User: A tyrosine flanked by a serine and lysines marks one loop of the target, mitochondrial protein mmf2 from Agaricomycotina. Proline-rich loops lie nearby.

Target sequence: MKTILNAPDAVPPLPAFSHATVCNGMVYVSGSIGCDKSYKIVGDIKEQTRASVENLRKVLQAAGSDLEHIVKANVYLTNMNDFPLMSEAYLEYFPGKPPARTCIGVAALPLGASVEIECIAEKP

Starting 92-residue minibinder: SEEMEREQREFREQPGVSEEEIEEILRLLRDEGEEFETEGFKWLRATYRSRSGKRLAVQVVKDKETGEFVLLAMDEANPANVARARVKFEER

Co-folded model of the target and the binder:
């Protein structure tokens, strides 16, 4: 059965979505852009990447999961030239073996963000 | 403040609403907004139809660090078209 979840400590969701759907032992997490809780874009690509991953962590933890349980991440960049610096910041959160990942370029992201990351994780 | 006024001016230009419409949105949120709450967060959501005919998903939430309220609007027909602004808002 499907359960809708919103994490209290994460960036508040926009009206069109919830933070996560939990179904069949899996956590499907909405994309997080690189902003603070007031939706302000937080600096350069590395800072935005860290903010995005931290928000994903908060949502996963609210669902009883964590970054180590991610099975797939999707990264969206408005400028593929950011790929190396984005990857450096991203990998700070995966000191072991990182999960499967796709990274693609997109025309635009909400609020003028440079990066957005979504993920799917298992619920341990 | 100057930052608040700048943000509200930018908000009026995109998604394209007037000062009067911002006030209408805030009244709609206060009076009819759907409360959404999870552990420690509460915010109000609604759908606003602008005078130009756009459907805007609107939301207000309190920034716990500053005590200020942040208004968000997303054009449902063009979800990449979102805007934010700090606003004065009376909780119900």
């Amino acid at each position: 059965m499907k359960t809708i979840l919103n994490a209290p400590d994460a960036v508040p969701p926009l009206p069109a979505f919830s933070h996560a759907t939990v179904c069949n032992g899996m956590v499907y997490v909405s994309g997080s852009i690189g902003c603070d809780k007031s939706y302000k874009i937080v600096g350069d690509i590395k800072e935005q990447t860290r903010a995005s991953v931290e928000n994903l962590r908060k949502v996963l933890q609210a669902a009883g999961s964590d970054l180590e349980h991610i099975v797939k991440a999707n990264v969206y960049l408005t400028n593929m030239n950011d790929f190396p610096l984005m990857s450096e910041a991203y990998l700070e959160y995966f000191p072991g073996k990182p999960p499967a990942r796709t990274c693609i370029g997109v025309a635009a992201l909400p609020l003028g963000a440079s990066v957005e990351i979504e993920c799917i994780a298992e619920k341990p | 403040s100057e930052e608040m006024e700048r943000e509200q001016r930018e908000f009026r230009e995109q998604p394209g609403v007037s000062e009067e419409e911002i006030e209408e949105i805030l009244r709609l949120l206060r009076d009819e907004g759907e409360e959404f709450e999870t552990e420690g967060f509460k915010w109000l959501r609604a759908t606003y139809r602008s005078r130009s005919g756009k459907r805007l998903a609107v939301q207000v939430v309190k920034d716990k660090e500053t005590g200020e309220f942040v208004l968000l609007a997303m054009d449902e027909a063009n979800p990449a078209n979102v805007a934010r602004a700090r606003v004065k808002f009376e909780e119900r």

What are the comparisons based on?

Expert: Structures and outcomes alike are predictions from modelled interfaces, not measurements. The starting design has no reliable placement on the target.

User: What does the binder mutation Val82→Glu do in round one?

Expert: Val82, on strand 5, has no dependable contacts to begin with. The mutant comes out behind in the prediction and is dropped. Its placement is also uncertain, so contacts offer no explanation.

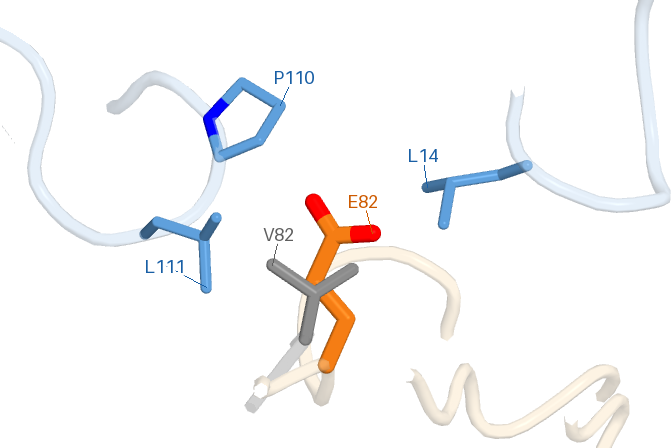
Val82→Glu near the target's Leu14, Pro110 and Leu111, with the old side chain gray, the new one orange and target residues blue. The close-ups each come from a single predicted structure, whose polar contacts are dashed; some don't hold up in repeat predictions, and the text doesn't count them.

User: Round two tries Val70→Ile + Val82→Ala?

Expert: Neither valine, on strands 4 and 5, has a defined partner. The pair is expected to be a stronger binder and becomes the best design so far. The binder now settles with Ile70 against the target's Ser38 and Ala82 against its Leu111. Either mutation could be responsible.

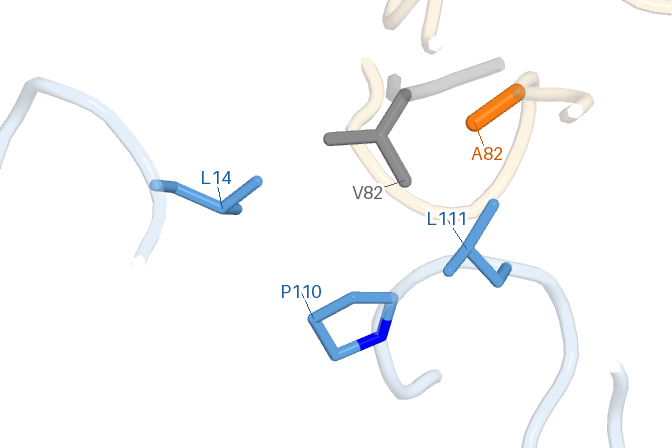
Val82→Ala near the target's Leu14, Pro110 and Leu111.

User: What about Phe41→Met?

Expert: Phe41, on strand 2, rests against the target's Pro8 and Pro12. The prediction puts the mutant behind, and Phe41 stays. The placement becomes unreliable, perhaps because a flexible chain cannot replace a flat ring against prolines.

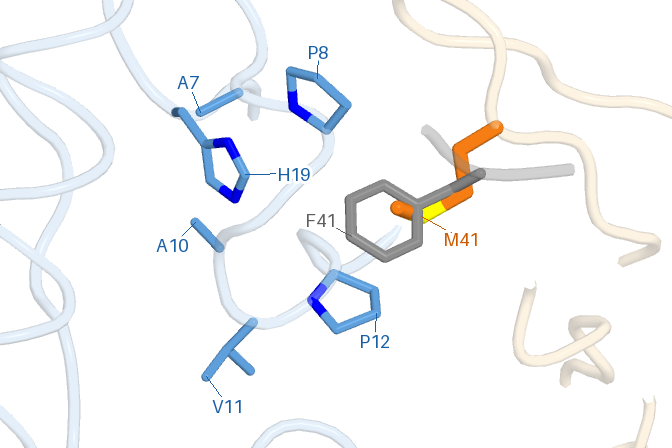
Phe41→Met near the target's Pro8, Ala10, Val11 and Pro12.

User: And Leu72→Ala?

Expert: Leu72, on strand 4, touches the target's Leu14, Tyr39 and Leu111. A weaker binder is expected, so leucine remains. Again no clear placement emerges; alanine is probably too short to bridge this hydrophobic patch.

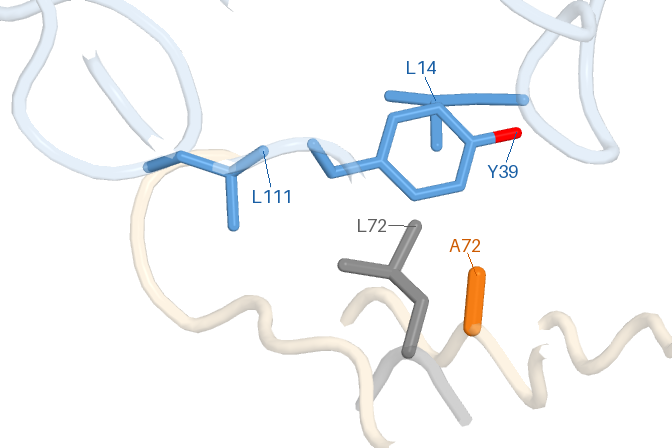
Leu72→Ala near the target's Leu14, Tyr39 and Leu111.

User: Round five is Phe36→His.

Expert: Phe36, on strand 1, has no lasting target contact. This mutant comes out far ahead in the prediction and is carried forward. His36 makes no steady contact either, but the binder's Gly40 gains a backbone hydrogen bond with the target's Pro8, and Phe41 reaches the target's Ala10 and Lys37. The binder's Pro79 loses its backbone bond to the target's Leu111. The effect seems indirect, possibly a shift in how the sheet sits.

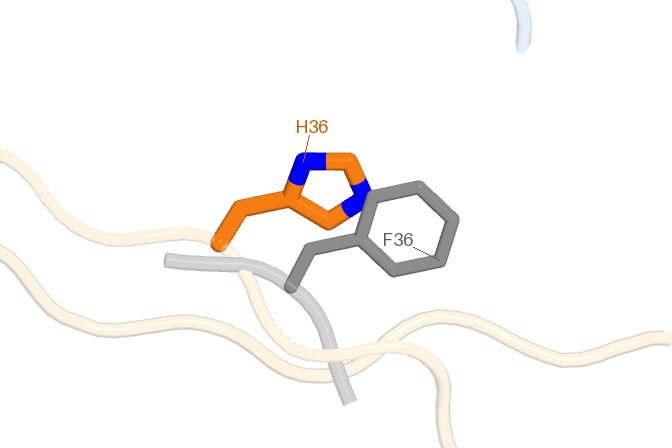
Phe36→His, with no target residue close enough to draw.

User: How does Ile70→His + Arg84→Asn fare?

Expert: Both residues touch the target's Ser38 and Tyr39. Arg84, on strand 5, also meets its Lys40 and hydrogen-bonds to the Ser38 backbone. The pair is expected to be a far weaker binder and is discarded. Asn84 keeps the hydrogen bond, but both positions lose Tyr39, as do the binder's Val61 and Leu72. Uncovering that ring is a likely cost.

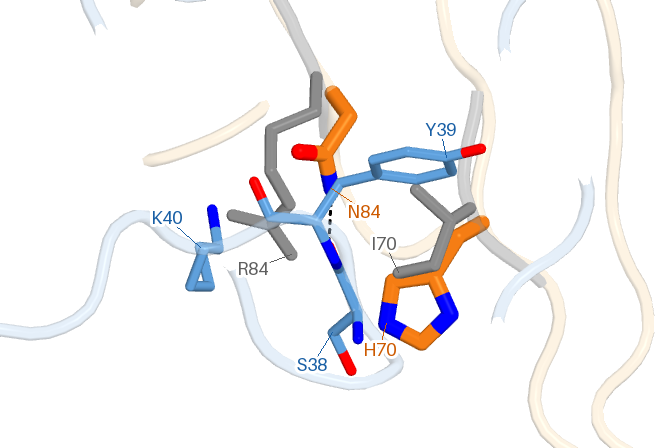
Arg84→Asn + Ile70→His near the target's Ser38, Tyr39 and Lys40.

User: Then Arg12→Met + Ala82→Val?

Expert: Arg12, on helix 1, has no steady partner, while Ala82 touches the target's Leu111. The prediction is about level, so neither is kept. Val82 adds the target's Pro110 and Met12 stays unengaged, so the extra packing brings no evident gain in this pairing.

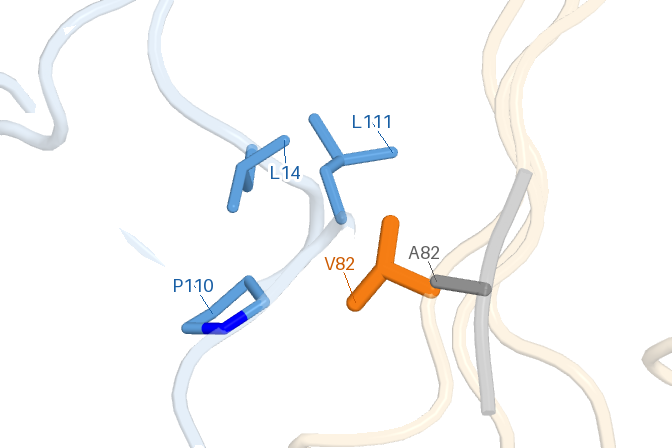
Ala82→Val near the target's Leu14, Pro110 and Leu111.

User: What about Gly40→Asp + Ala82→Val?

Expert: The binder's Gly40, in a loop, bonds backbone to backbone with the target's Pro8, and Ala82 touches its Leu111. This combination comes out ahead in the prediction and is now the best design so far. Asp40 keeps the bond and also lies against the target's Asp9, while Val82 again adds Pro110. The previous round hints that Asp40 matters, though neither mutation is tested alone.

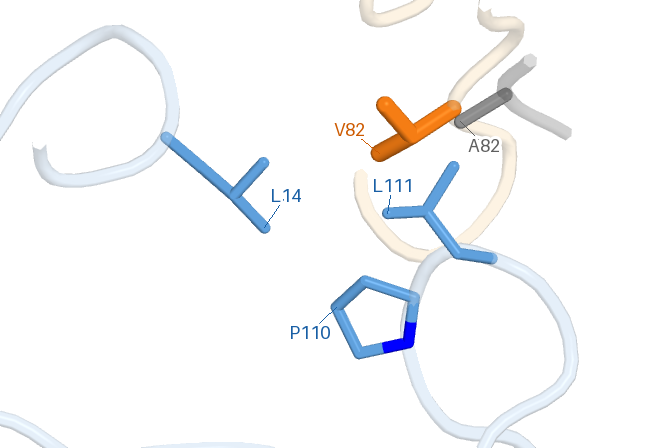
Ala82→Val near the target's Leu14, Pro110 and Leu111.

User: Round nine brings Pro15→Met + Arg92→Lys.

Expert: The binder's Pro15, in helix 1, and its terminal Arg92 both lack steady target contacts. A stronger binder is expected, and both mutations are kept. The new residues are equally unengaged, though Arg84 gains packing with the target's Ser38 and Leu111 as other contacts drop away. The contacts do not settle the cause.

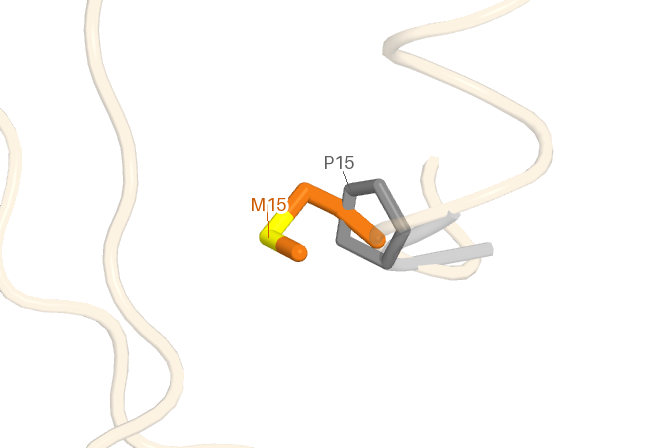
Pro15→Met in the binder, with no target residue close enough to draw.

User: And Ile70→Glu + Ala83→Ser?

Expert: Ile70 lies against the target's Ser38 and Tyr39, and Ala83 only grazes its Leu111. The pair falls behind in the prediction and is left out. Both positions keep their partners, but Leu72 loses the target's Leu14 and Arg84 its packing on Ser38. A charge may suit the tyrosine's edge poorly, although Ser83 could contribute.

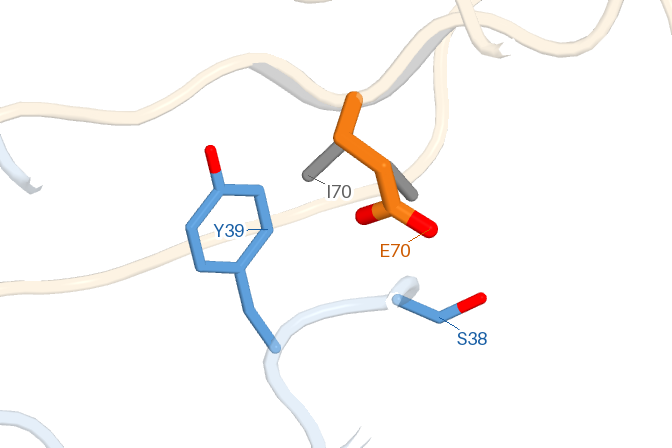
Ile70→Glu near the target's Ser38 and Tyr39.

User: What happens with Asp40→Gly + Ile70→Val?

Expert: Asp40 touches the target's Pro8 and Asp9, bonding to the Pro8 backbone, and Ile70 covers its Ser38 and Tyr39. Reverting both is expected to give a weaker binder, so neither reversion is kept. Val70 retains its partners, but Gly40 and the binder's Thr38 both lose their hydrogen bonds to Pro8. Glycine may leave this loop too loose.

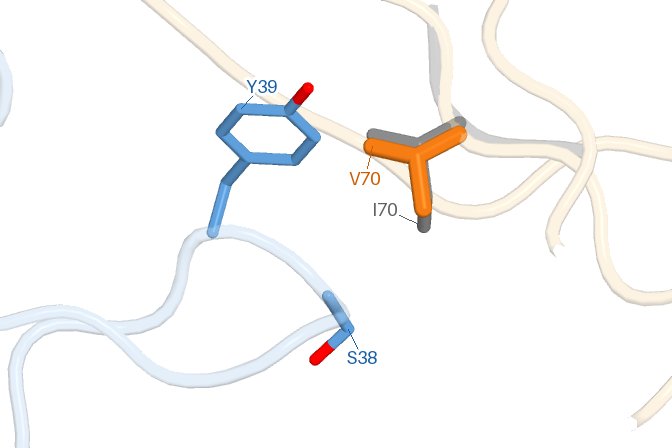
Ile70→Val near the target's Ser38 and Tyr39.

User: Round twelve is Phe41→Val + Val82→Phe.

Expert: Phe41 spans the target's Ala10, Val11, Pro12 and Lys37, while Val82 meets its Pro110 and Leu111. The mutant lands far behind in the prediction and is set aside. Phe82 adds the target's Leu14 and Pro15, but Val41 holds only Pro12. The binder's Asp40 loses its backbone bond and sits near the like-charged target Asp9. Losing the ring at 41 is a plausible cause, as in round three.

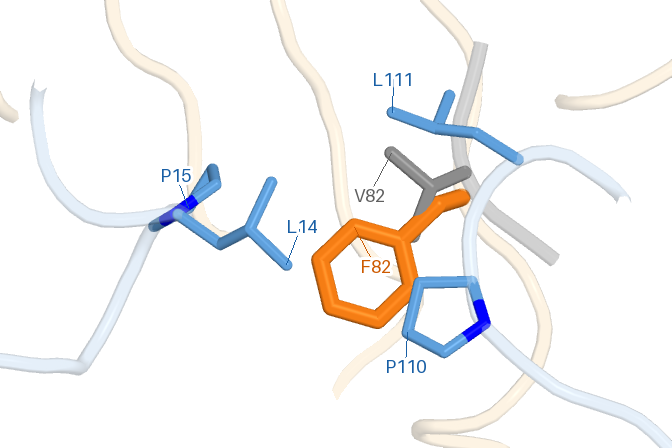
Val82→Phe near the target's Leu14, Pro15, Pro110 and Leu111.

User: How about Gln59→Lys?

Expert: Gln59, on strand 3, hydrogen-bonds to the backbone of the target's Pro13 and touches its Pro15. A much weaker binder is expected, and glutamine stays. Lys59 keeps both contacts, but the binder's Arg45 loses its bond to the target's Leu14 backbone. The added positive charge may disturb that arginine.

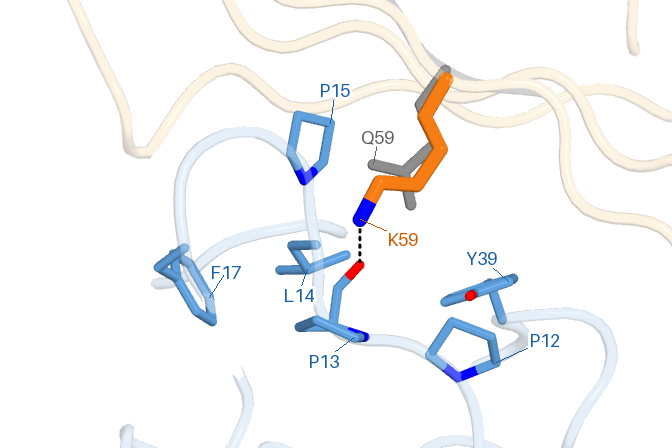
Gln59→Lys near the target's Pro13, Leu14, Pro15 and Phe17.

User: And Ile70→Thr + Arg84→Pro?

Expert: Both touch the target's Ser38 and Tyr39, and Arg84 adds the Ser38 backbone bond plus contacts with the target's Lys40 and Leu111. The prediction places this pair far behind, so it is dropped. Both positions keep Tyr39 but lose Ser38. Proline cannot donate a hydrogen bond and may also distort the strand.

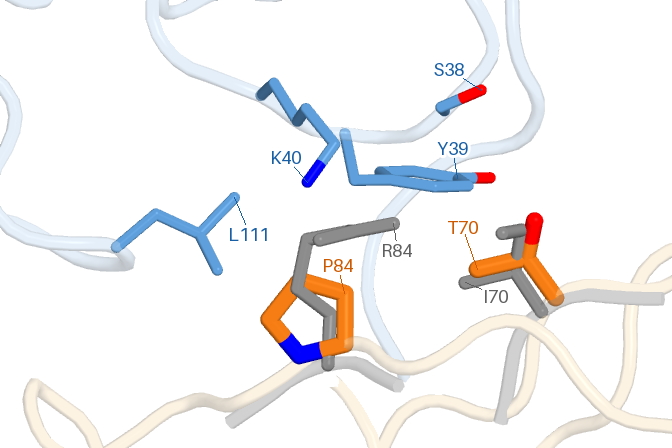
Arg84→Pro + Ile70→Thr near the target's Ser38, Tyr39, Lys40 and Leu111.

User: What does Asp63→Ile + Arg84→Tyr do?

Expert: Asp63, on strand 3, forms a salt bridge with the target's Lys37, and Arg84 reaches its Ser38, Tyr39, Lys40 and Leu111. This is expected to be a far weaker binder and goes no further. Both replacements merely brush the target. The salt bridge and the Ser38 hydrogen bond vanish together, so either loss could matter.

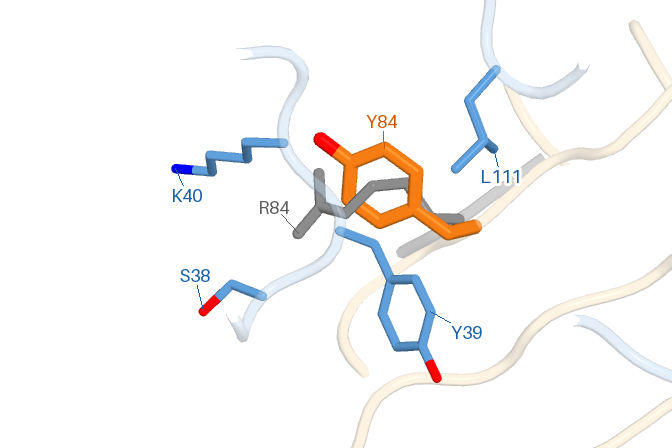
Arg84→Tyr near the target's Ser38, Tyr39, Lys40 and Leu111.

User: Then Arg45→Tyr + Arg84→Trp?

Expert: Arg45, on strand 2, bonds to the backbones of the target's Leu14 and Phe17 and touches its Pro15. Arg84 holds the target's Ser38 loop and Leu111. The pair comes out far behind in the prediction, and both arginines stay. Tyr45 lies on the target's Pro15 and Ala16, and Trp84 on its Tyr39 and Lys40, but the arginines' hydrogen bonds are gone. Aromatic packing apparently cannot replace them.

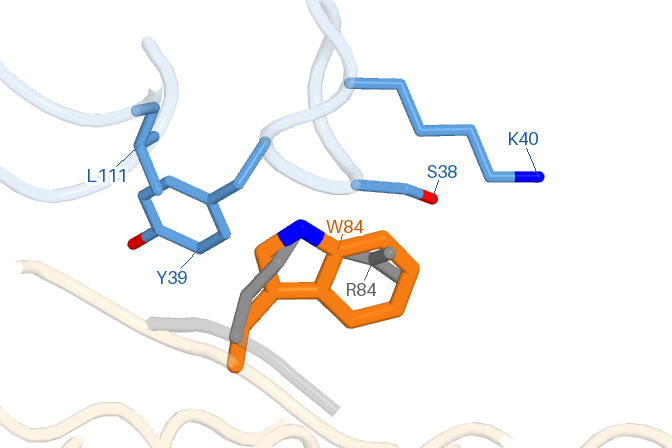
Arg84→Trp near the target's Ser38, Tyr39, Lys40 and Leu111.

User: What about Ala80→Phe + Val82→Pro?

Expert: Ala80, in a loop, touches the target's Ala108, and Val82 its Pro110 and Leu111. A far weaker binder is expected, so neither is adopted. Phe80 leaves Ala108 and only skims the target's Leu109 and Pro110, while Pro82 keeps its partners. The ring may not fit, or proline may strain the strand.

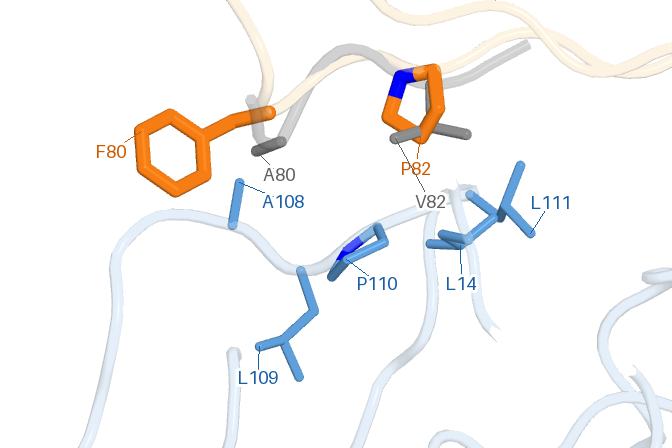
Val82→Pro + Ala80→Phe near the target's Ala108, Leu109, Pro110 and Leu111.

User: Which design is best overall?

Expert: The one from round nine, with Pro15→Met + Phe36→His + Gly40→Asp + Val70→Ile + Arg92→Lys relative to the start. It is expected to be a far stronger binder than the starting design, and its interface is confidently modelled.

Final sequence: SEEMEREQREFREQMGVSEEEIEEILRLLRDEGEEHETEDFKWLRATYRSRSGKRLAVQVVKDKETGEFILLAMDEANPANVARARVKFEEK

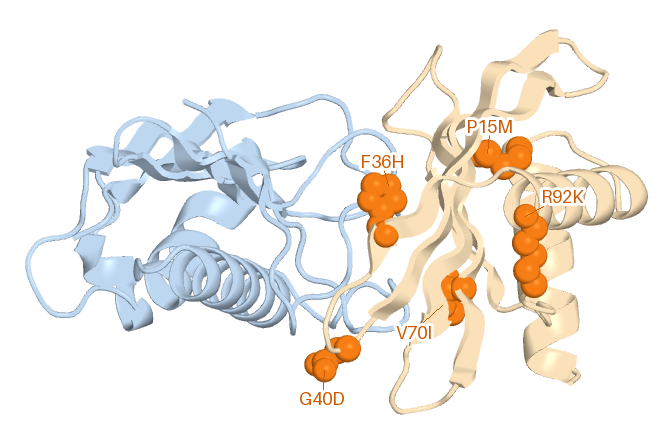
The final complex, with the target pale blue, the binder pale orange and side chains that differ from the start as orange spheres.

User: So what does this target want from a binder?

Expert: The predictions favor a sheet that combines hydrophobic packing with hydrogen bonds to the target's loop backbones. On the binder, that means an aromatic Phe41 beside the target's Pro12, aliphatic Ile70 and Leu72 around its Tyr39, and modest side chains such as Ala80 and Val82 against its Ala108 to Leu111 loop.

The binder's Asp40, Arg45, Gln59 and Arg84 supply the hydrogen bonds. In the final model, its Asp63 and Glu65 pair with the target's Lys37, and its Glu3 and Glu7 with the target's Lys40. His36 is favored despite making no steady contact.

The predictions argue against shrinking Leu72, removing the ring at 41 or putting lysine at 59. Combinations that replace Arg84, make position 70 polar or put proline in strand 5 also fall behind, though each mutation's share is unresolved.